Shaping a nanobody against an ArsR-type helix-turn-helix protein

A surface rich in lysine and arginine poses a particular chemical problem. Its charged groups are well served by water, so a binder that covers them must supply polar partners in return, while also fitting the nonpolar residues between them. The target here, a bacterial HTH arsR-type domain-containing protein, presents such a surface across its helices, a strand hairpin and its N-terminal tail.

Target sequence: MKSLLHPSLDTITVEQVLYALSEPTRLAIFKQLYACQQERNCSFFSDLGQKNNLSHHFKILRESGIIHVRIEGRQRFISLRQAELDKKFSGLLIAIYKNS

Starting nanobody: QVQLQESGGGLVQPGSSLRLSCAASGFDFDDDDMHWVRQAPGKGPEWVSIIDEEGSVTNYATSVKGRFSISRDNPSKTLYLQMNSLRPEDSAVYYCARGLVFGDDSSNVLDEFSYRGQGTQVTVSS

Predicted structure:
């Protein structure tokens, strides 16, 4: 089974990361993933918006390189690409987390 | 308004093939996962297949894997299910459905979807 298309680390820019996280719902998703340090079923975020709005936000976060999305069975599982992003953007994610 | 309309069902013999279609309108089809769900008379609904919004990732229930193929055509806002090597146990009403699934395998899978069509009947009998 192939995974969804995720941008390679080399193509992710700080502008894309900042743009993706500038929207309140996407920032909330990031903060929850950062805090939990675990892959989560998409239902974990169900109180942050309606299903179709969440689908849109997950797509933007995936295409910006912030999250990894895995489909298992009929459900989506979401995790933060933290190790990769910390490697490329030293200190960026923790600074956003602590100041938001 | 959101509309989903299934078609392509019928009465066929075991081993036959059928292709189901689902015409979608009233929402951004390209942003949503799409699913097929089926329900046989007197049984609970059964999830059949998922396809992601771009058609790059698919998954199937173990009962149909290798025999069924889900696809989508986003320009025409149409979802398909190619069903090969049909068996009597595949007889059911088939529904297409949109969106994220929050429940696990024990939940009523039809209740996970805000919108689904009227369904199309598939009957496989010798």
């Amino acid at each position: 089974m192939k995974s969804l298309l995720h941008p390679s680390l080399d193509t992710i820019t700080v502008e894309q990361v900042l743009y993706a996280l500038s929207e309140p719902t996407r920032l909330a998703i990031f903060k929850q993933l950062y805090a939990c340090q675990q892959e989560r079923n998409c239902s974990f975020f169900s109180d942050l918006g309606q299903k179709n709005n969440l689908s849109h936000h997950f797509k933007i976060l995936r295409e910006s390189g912030i999250i990894h999305v895995r489909i298992e069975g009929r459900q989506r599982f979401i995790s933060l690409r933290q190790a990769e992003l910390d490697k490329k953007f030293s200190g960026l994610l923790i600074a956003i987390y602590k100041n938001s | 308004q959101v509309q989903l309309q299934e078609s392509g069902g019928g009465l066929v013999q075991p081993g036959s093939s059928l292709r189901l279609s689902c015409a979608a309108s009233g929402f951004d089809f390209d942003d949503d996962d799409m699913h097929w769900v089926r329900q046989a008379p007197g049984k609970g609904p059964e999830w059949v297949s998922i396809i992601d919004e771009e058609g790059s990732v698919t998954n199937y229930a173990t009962s149909v894997k290798g025999r069924f193929s889900i696809s989508r055509d986003n320009p025409s806002k149409t979802l398909y299910l190619q069903m090969n090597s049909l068996r009597p146990e595949d007889s059911a009403v088939y529904y297409c459905a949109r969106g994220l699934v929050f429940g696990d395998d024990s939940s009523n899978v039809l209740d996970e979807f805000s919108y689904r069509g009227q369904g199309t009947q598939v009957t496989v009998s010798s």

Every structure and binding outcome below is computed, and none comes from a measurement. Residues are numbered sequentially along each chain, without an antibody numbering scheme.

The nanobody has three binding loops, CDR1 to CDR3. In the starting model, acidic residues of CDR1 and CDR2 pair with the target's Lys59, Arg62 and Arg76. CDR3 sets Leu100 and Phe102 against the helices, while several binder residues gather around the target's Arg74 in the hairpin turn. Each variant is made from the best design so far, called the template, and compared with it.

1. The D52F, E54D variant's predicted grip on the target is far looser than before. In the template's CDR2, Asp52 rests against the target's Leu4, and Glu54 lies near the like charge of the target's Glu63. The variant puts an aromatic ring at the first position and shortens the acid at the second. It cannot be placed reliably on the target, and the effects of the two changes cannot be separated.

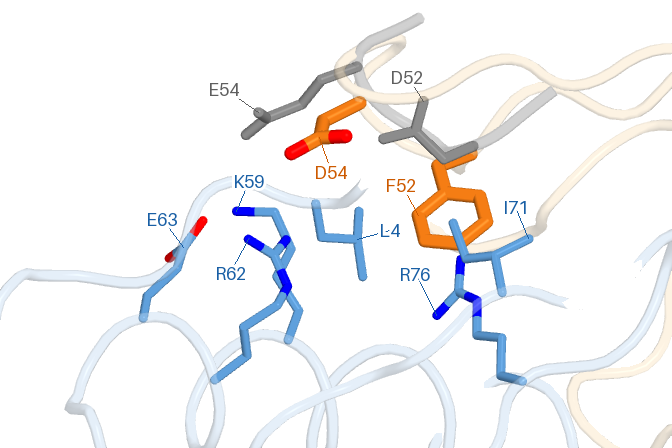
D52F and E54D near the target's Leu4, Arg62 and Glu63, with old side chains in gray, new ones in orange and target residues in blue. Dashes in these pictures mark polar contacts in a single prediction; some don't hold up in repeat predictions, and the text doesn't count them.

2. Predicted binding verdict, L100I in the binder: greatly worsened. Leu100 of CDR3 nestles among the target's Cys42, Lys51, Leu54, Phe58 and Arg76, and makes a backbone hydrogen bond with Lys51. With isoleucine, no dependable binding arrangement emerges. The two residues are isomers, so the likely difficulty is shape: isoleucine branches at the beta carbon, right beside the backbone.

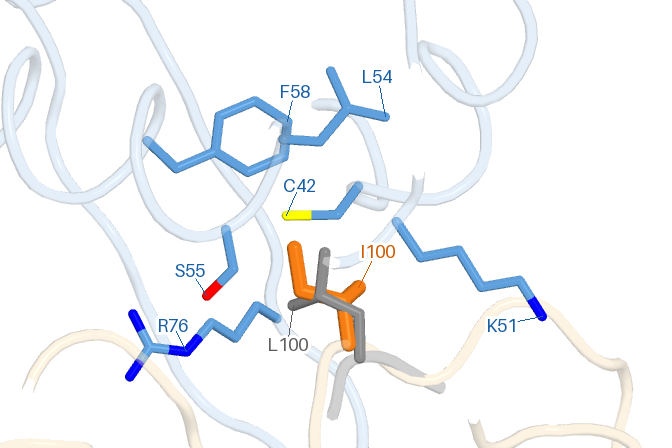
L100I among the target's Cys42, Lys51, Leu54 and Phe58.

3. Consider V101D. Relative to the template, the computed affinity is sharply lowered. Val101 of CDR3 lies against the target's Arg74 and Gln75, whereas the aspartate variant has no trustworthy pose. An acid might seem a natural partner for arginine, but this position probably needs to cover the hydrocarbon stems of those side chains, where a charge would be costly to bury.

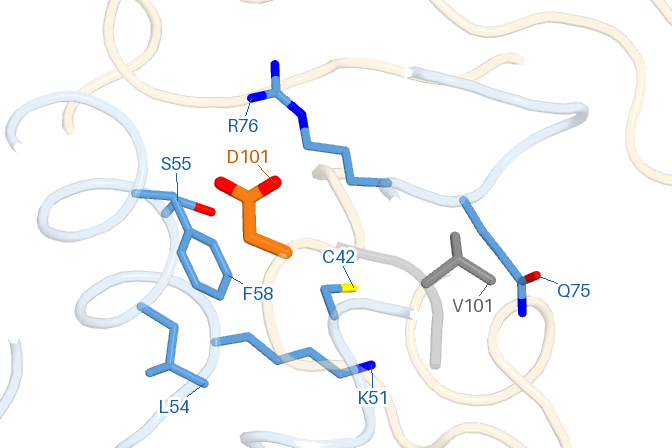
V101D laid onto the template's pose, with the target's Cys42, Phe58, Gln75 and Arg76.

4. The D105I, V109T variant's modelled grip is much looser than the template's. In CDR3, Asp105 only grazes the target's Arg74, while Val109 packs against it. Neither replacement keeps a lasting contact with the target. Losing the valine's nonpolar cover for the arginine is a plausible cause, though an acid is removed at the same time and may matter too.

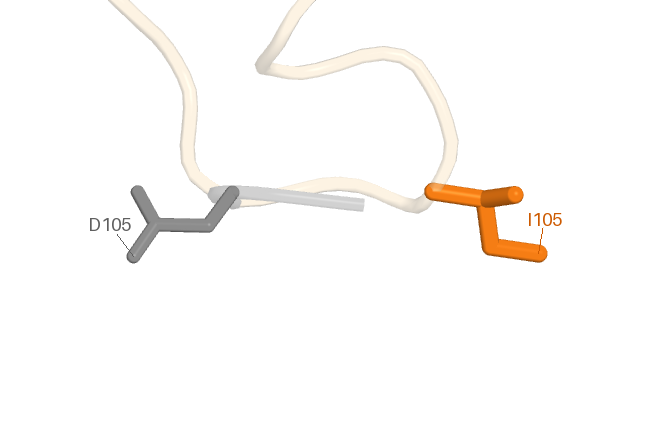
D105I, with the template laid onto the new pose and no target residue near enough to draw.

5. Computed binding verdict, D52N: greatly worsened. Asp52 of CDR2 touches the target's Leu4, and with asparagine the binder's position becomes uncertain. That contact does not explain why so similar a shape fares so poorly. The negative charge may be what counts on this basic surface.

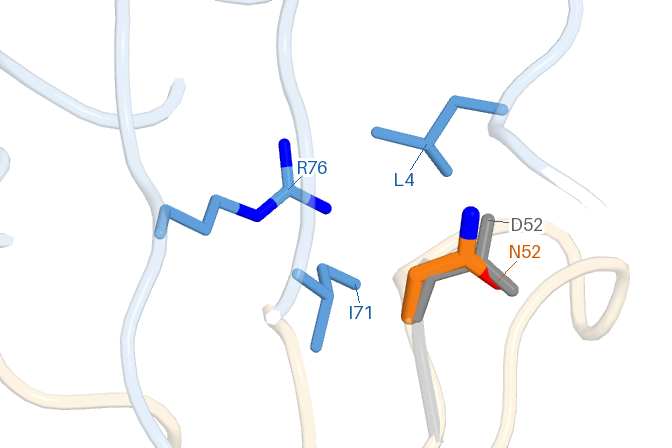
D52N laid onto the template's pose, beside the target's Leu4, Ile71 and Arg76.

6. Consider V57T. The predicted affinity is lowered relative to the template. Val57 of CDR2 packs against the target's Lys2, Ser3, Leu4 and Ile71. Threonine keeps the Ile71 contact but trades the others for hydrogen bonds to the backbone of Lys2 and Leu4. A hydroxyl must give up water to make such bonds, so they may not repay the lost packing.

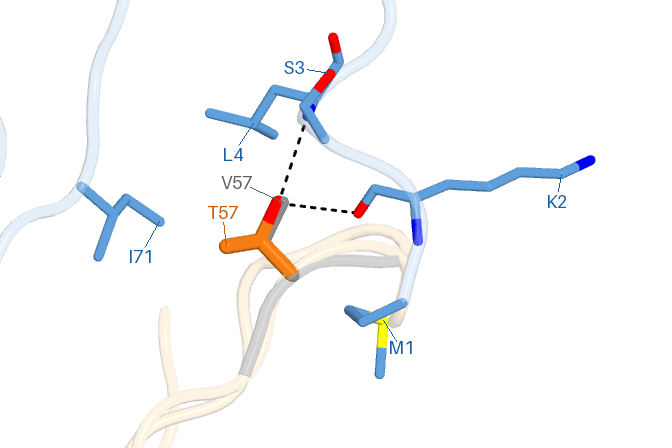
V57T beside the target's Lys2, Ser3, Leu4 and Ile71.

7. The E54N variant's grip is predicted to be far looser than before. Replacing Glu54 of CDR2 with a neutral amide should relieve any repulsion from the target's Glu63, yet no reliable complex results. The old contact gives no explanation. Possibly the attraction of the target's nearby Lys59 and Arg62 outweighs one unfavorable neighbor.

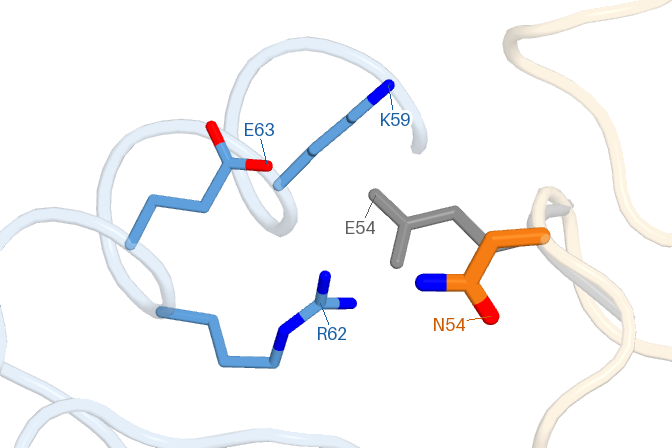
E54N laid onto the template's pose, near the target's Lys59, Arg62 and Glu63.

8. Modelled binding verdict, L100V: much worsened. Leucine at this CDR3 position reaches the target's Leu54 and Phe58, while the shorter valine leaves the binder without a well-defined placement. Valine shares isoleucine's beta branch, which strengthens the inference that this pocket selects for shape as well as nonpolar character.

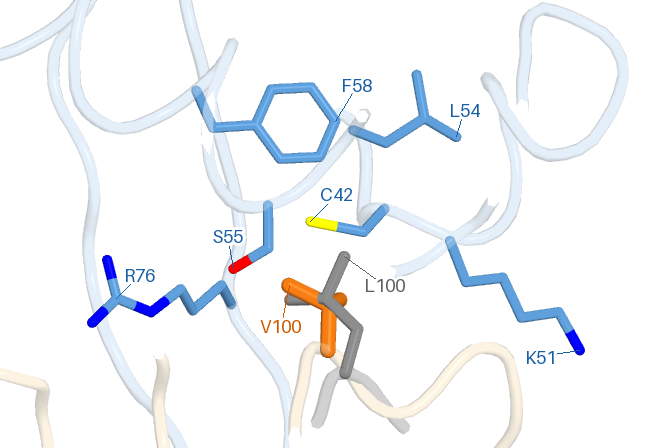
L100V with the target's Cys42, Leu54, Phe58 and Arg76.

9. Consider S56D. Relative to the template, the expected affinity is raised. Ser56 of CDR2 merely brushes the target's Lys2 and Leu4, whereas aspartate settles against the target's Met1. The binder's Glu54 also gains a salt bridge to the target's Lys59. An acid may suit the positively charged start of the target chain, or it may help by adjusting the loop. S56D is carried forward into the template.

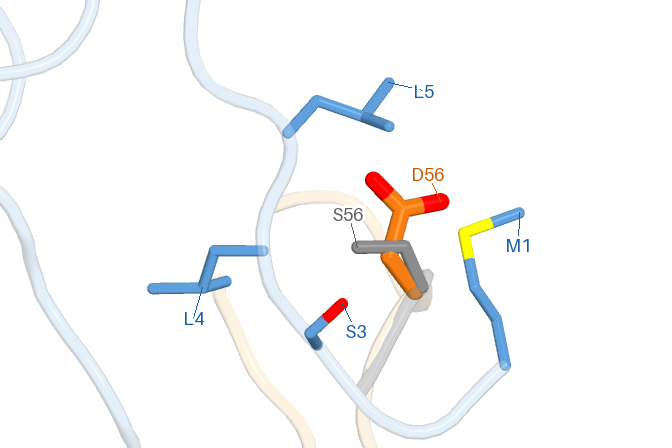
S56D beside the target's Met1, Ser3, Leu4 and Leu5.

10. The D31R, I50M variant's computed grip is far looser than before. Asp31 of CDR1 forms a salt bridge with the target's Lys59 and both touches and hydrogen-bonds to its His56. Arginine keeps only the packing against His56. In CDR2, methionine meets the target's Ile71 where Ile50 meets Arg74. The binder's Asp30 and Asp32 also lose hydrogen bonds. Reversing a charge beside a lysine is a likely cost, but neither change is tested alone.

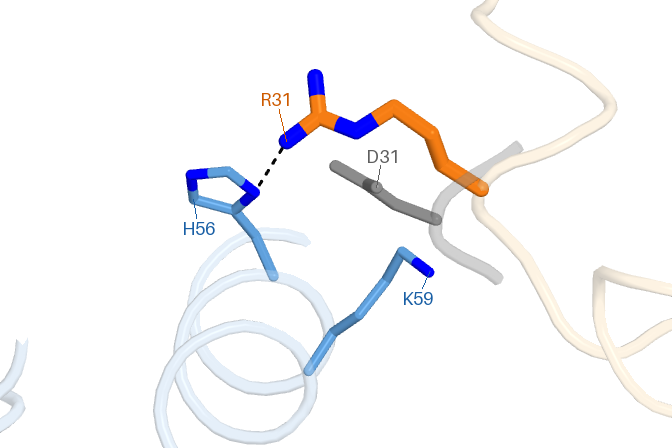
D31R with the target's His56 and Lys59.

11. Predicted binding verdict, L100W: greatly worsened. Tryptophan in CDR3 still touches the target's Cys42, Phe58 and Arg76 and adds Ser55, but it gives up Leu54 and the backbone hydrogen bond with Lys51. The binder's Asp31 and Asp32 lose hydrogen bonds as well. The indole ring seems too large to seat as leucine does, and the disturbance apparently spreads to CDR1.

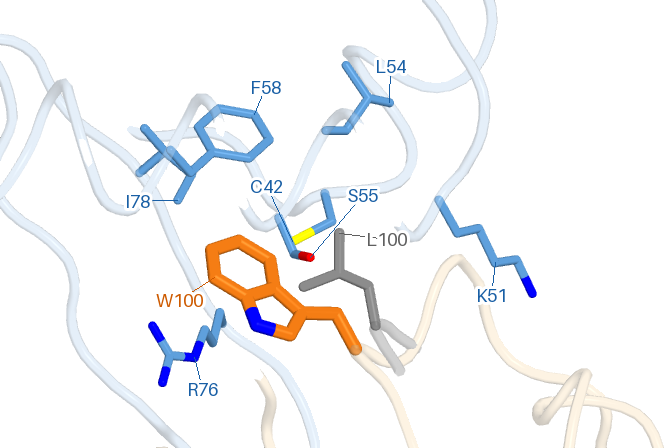
L100W among the target's Cys42, Leu54, Ser55, Phe58 and Arg76.

12. Consider I50L with V101W. The modelled affinity falls far below the template's. Ile50 of CDR2 and Val101 of CDR3 both press against the target's Arg74, and the valine also meets Gln75. With both replaced, the binder finds no convincing seat. Either altered branching or added bulk could spoil the fit around the hairpin.

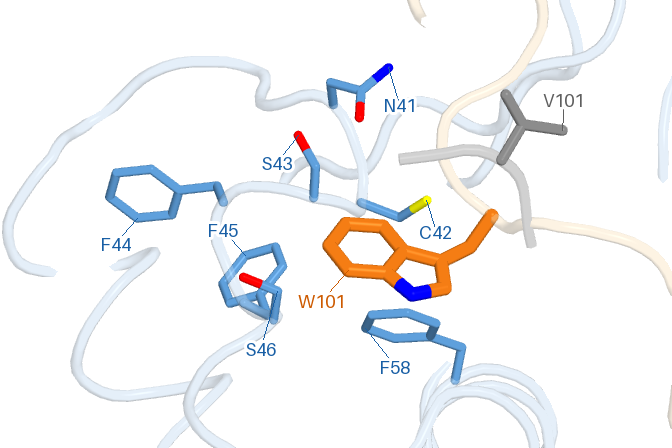
V101W laid onto the template's pose, near the target's Cys42, Ser43, Phe45 and Phe58.

13. The D32G variant's predicted grip is tighter than before. Asp32 of CDR1 hydrogen-bonds to the target's Ser55, while glycine makes no persistent contact. Elsewhere, the binder's His35 gains packing against the target's Arg74, and the binder's Tyr115 gains a hydrogen bond to the target's Asn52. The binder's Asp30 and Glu54 lose their links to the target's Lys59. Glycine perhaps provides room or flexibility for a better overall fit. D32G joins S56D in the template.

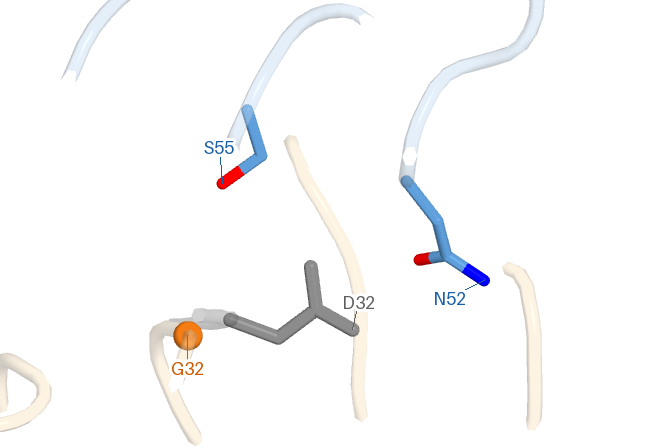
D32G near the target's Asn52 and Ser55.

14. Computed binding verdict, G103N with D104T: improved. Position 103 of CDR3 only skims the target's Gln75 both before and after. Asp104 has no stable partner, but threonine packs against the target's Arg74 and Gln75. The binder's Asp31 and Phe102 gain backbone hydrogen bonds with the target's Ser55 and Gln75 respectively, and the binder's Glu54 recovers its salt bridge. Closer coverage of the hairpin may explain the gain, though the credit belongs to the pair. Both changes enter the template.

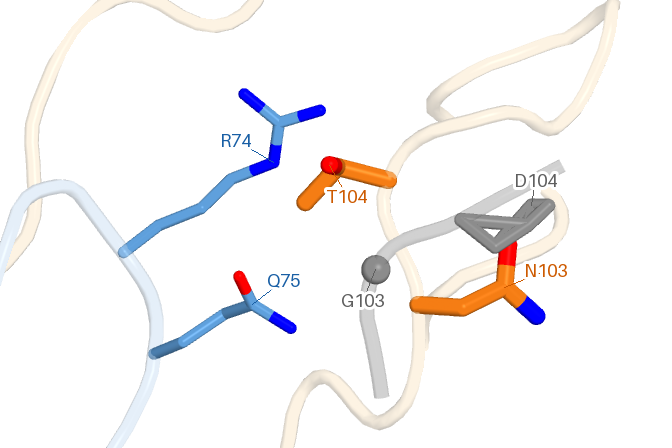
G103N and D104T beside the target's Arg74 and Gln75, with the previous template laid onto the new pose.

15. The D56V, V101L variant's grip is expected to be far looser than before. In CDR2, valine packs against the target's Lys2, replacing the light touches that Asp56 now makes along the tail. In CDR3, leucine keeps contact with the target's Arg74 but exchanges packing against Gln75 for a backbone hydrogen bond. Among other shifts, the binder's Leu100 leaves the target's Leu54, and the binder's Glu112 loses a salt bridge to Arg74. A displaced CDR3 and the missing acid could both contribute.

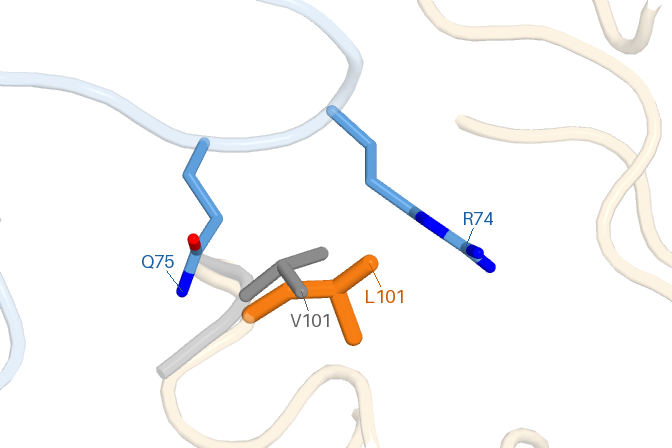
V101L with the target's Arg74 and Gln75.

16. Predicted binding verdict, L100E: worsened. Glutamate in CDR3 keeps contact with the target's Cys42 and the backbone bond with Lys51, touches Arg76 and hydrogen-bonds to Ser55. However, it loses leucine's packing against the target's Leu54 and Phe58. The setback is milder than those of isoleucine, valine and tryptophan on their own templates, perhaps because glutamate resembles leucine in size and also lacks a beta branch.

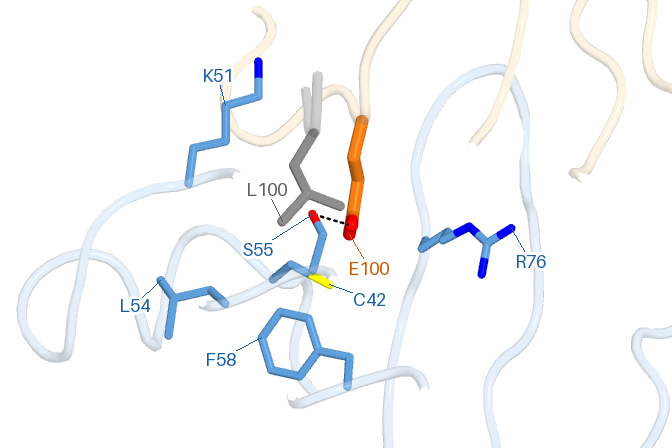
L100E among the target's Cys42, Lys51, Ser55, Phe58 and Arg76.

17. Consider D52M with T104W. Relative to the template, the computed affinity is greatly lowered. Asp52 of CDR2 contacts the target's Leu4, and Thr104 of CDR3 contacts the target's Arg74 and Gln75. The variant's pose is too uncertain to assign new contacts. The result agrees with the earlier cost of removing the acid at position 52, although the bulky tryptophan may also interfere.

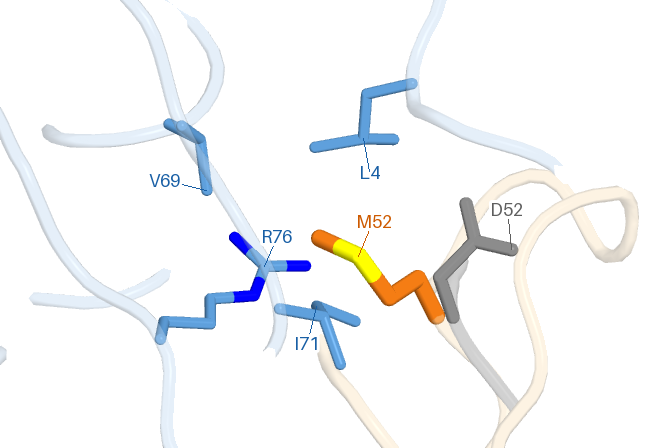
D52M near the target's Leu4, Val69, Ile71 and Arg76.

18. The V57T variant, made on the present template, has a looser predicted grip than before. Val57 of CDR2 lies against the target's Ser3, Leu4 and Ile71. Threonine retains Ile71 and hydrogen-bonds to the backbone of Leu4, and extra packing by the binder's Asp33 and Ile50 does not make up the difference. The same outcome on two templates suggests that this spot prefers a methyl group to a hydroxyl.

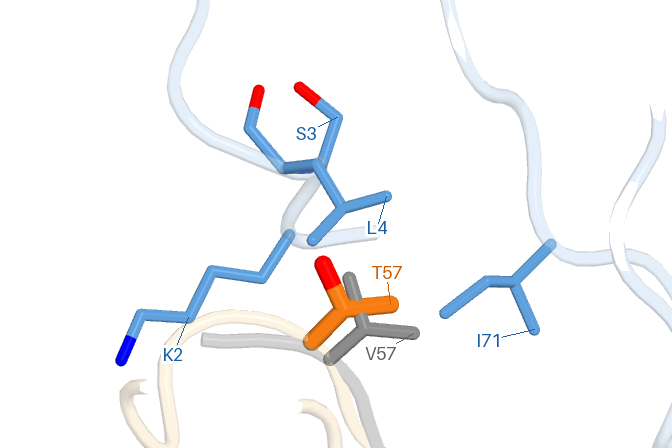
V57T with the target's Lys2, Ser3, Leu4 and Ile71.

The best design of the series carries D32G, S56D, G103N and D104T. Its predicted binding is far better than that of the starting nanobody, and its interface is modelled with confidence.

Final sequence: QVQLQESGGGLVQPGSSLRLSCAASGFDFDDGDMHWVRQAPGKGPEWVSIIDEEGDVTNYATSVKGRFSISRDNPSKTLYLQMNSLRPEDSAVYYCARGLVFNTDSSNVLDEFSYRGQGTQVTVSS

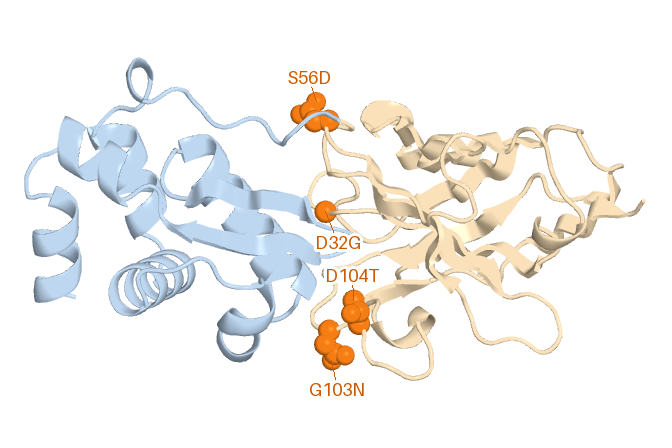
The whole final complex, with the target in pale blue, the binder in pale orange and the side chains that differ from the start as orange spheres.

For this target, the predictions favor a closely fitted nonpolar center bordered by acids. At the center, the binder's Leu100 fills the pocket formed by the target's Cys42, Leu54 and Phe58, with the binder's Phe102 packed alongside. Leucine is preferred to every beta-branched, larger or charged replacement tried there. The target's Arg74 and Gln75 are covered by the binder's compact Ile50, Val101 and Thr104, together with His35 and Trp47, and the binder's Val57 supplies nonpolar contact with the target's tail.

Around this center, the binder's Asp31, Asp33, Glu53, Glu54 and Glu112 pair with the target's Lys59, Arg62, Arg74 and Arg76. Single changes support acids at binder positions 52, 54 and 56, while the roles of the other acids rest mainly on modelled contacts. Placement appears to matter more than total charge, since glycine is favored over aspartate at position 32, and the Asn103 and Thr104 pair over glycine and aspartate. The predictions argue against neutralizing the binder's Asp52 or Glu54, against an acid or, less certainly, extra bulk at position 101, and against trading nonpolar packing at positions 57 and 100 for hydrogen bonds.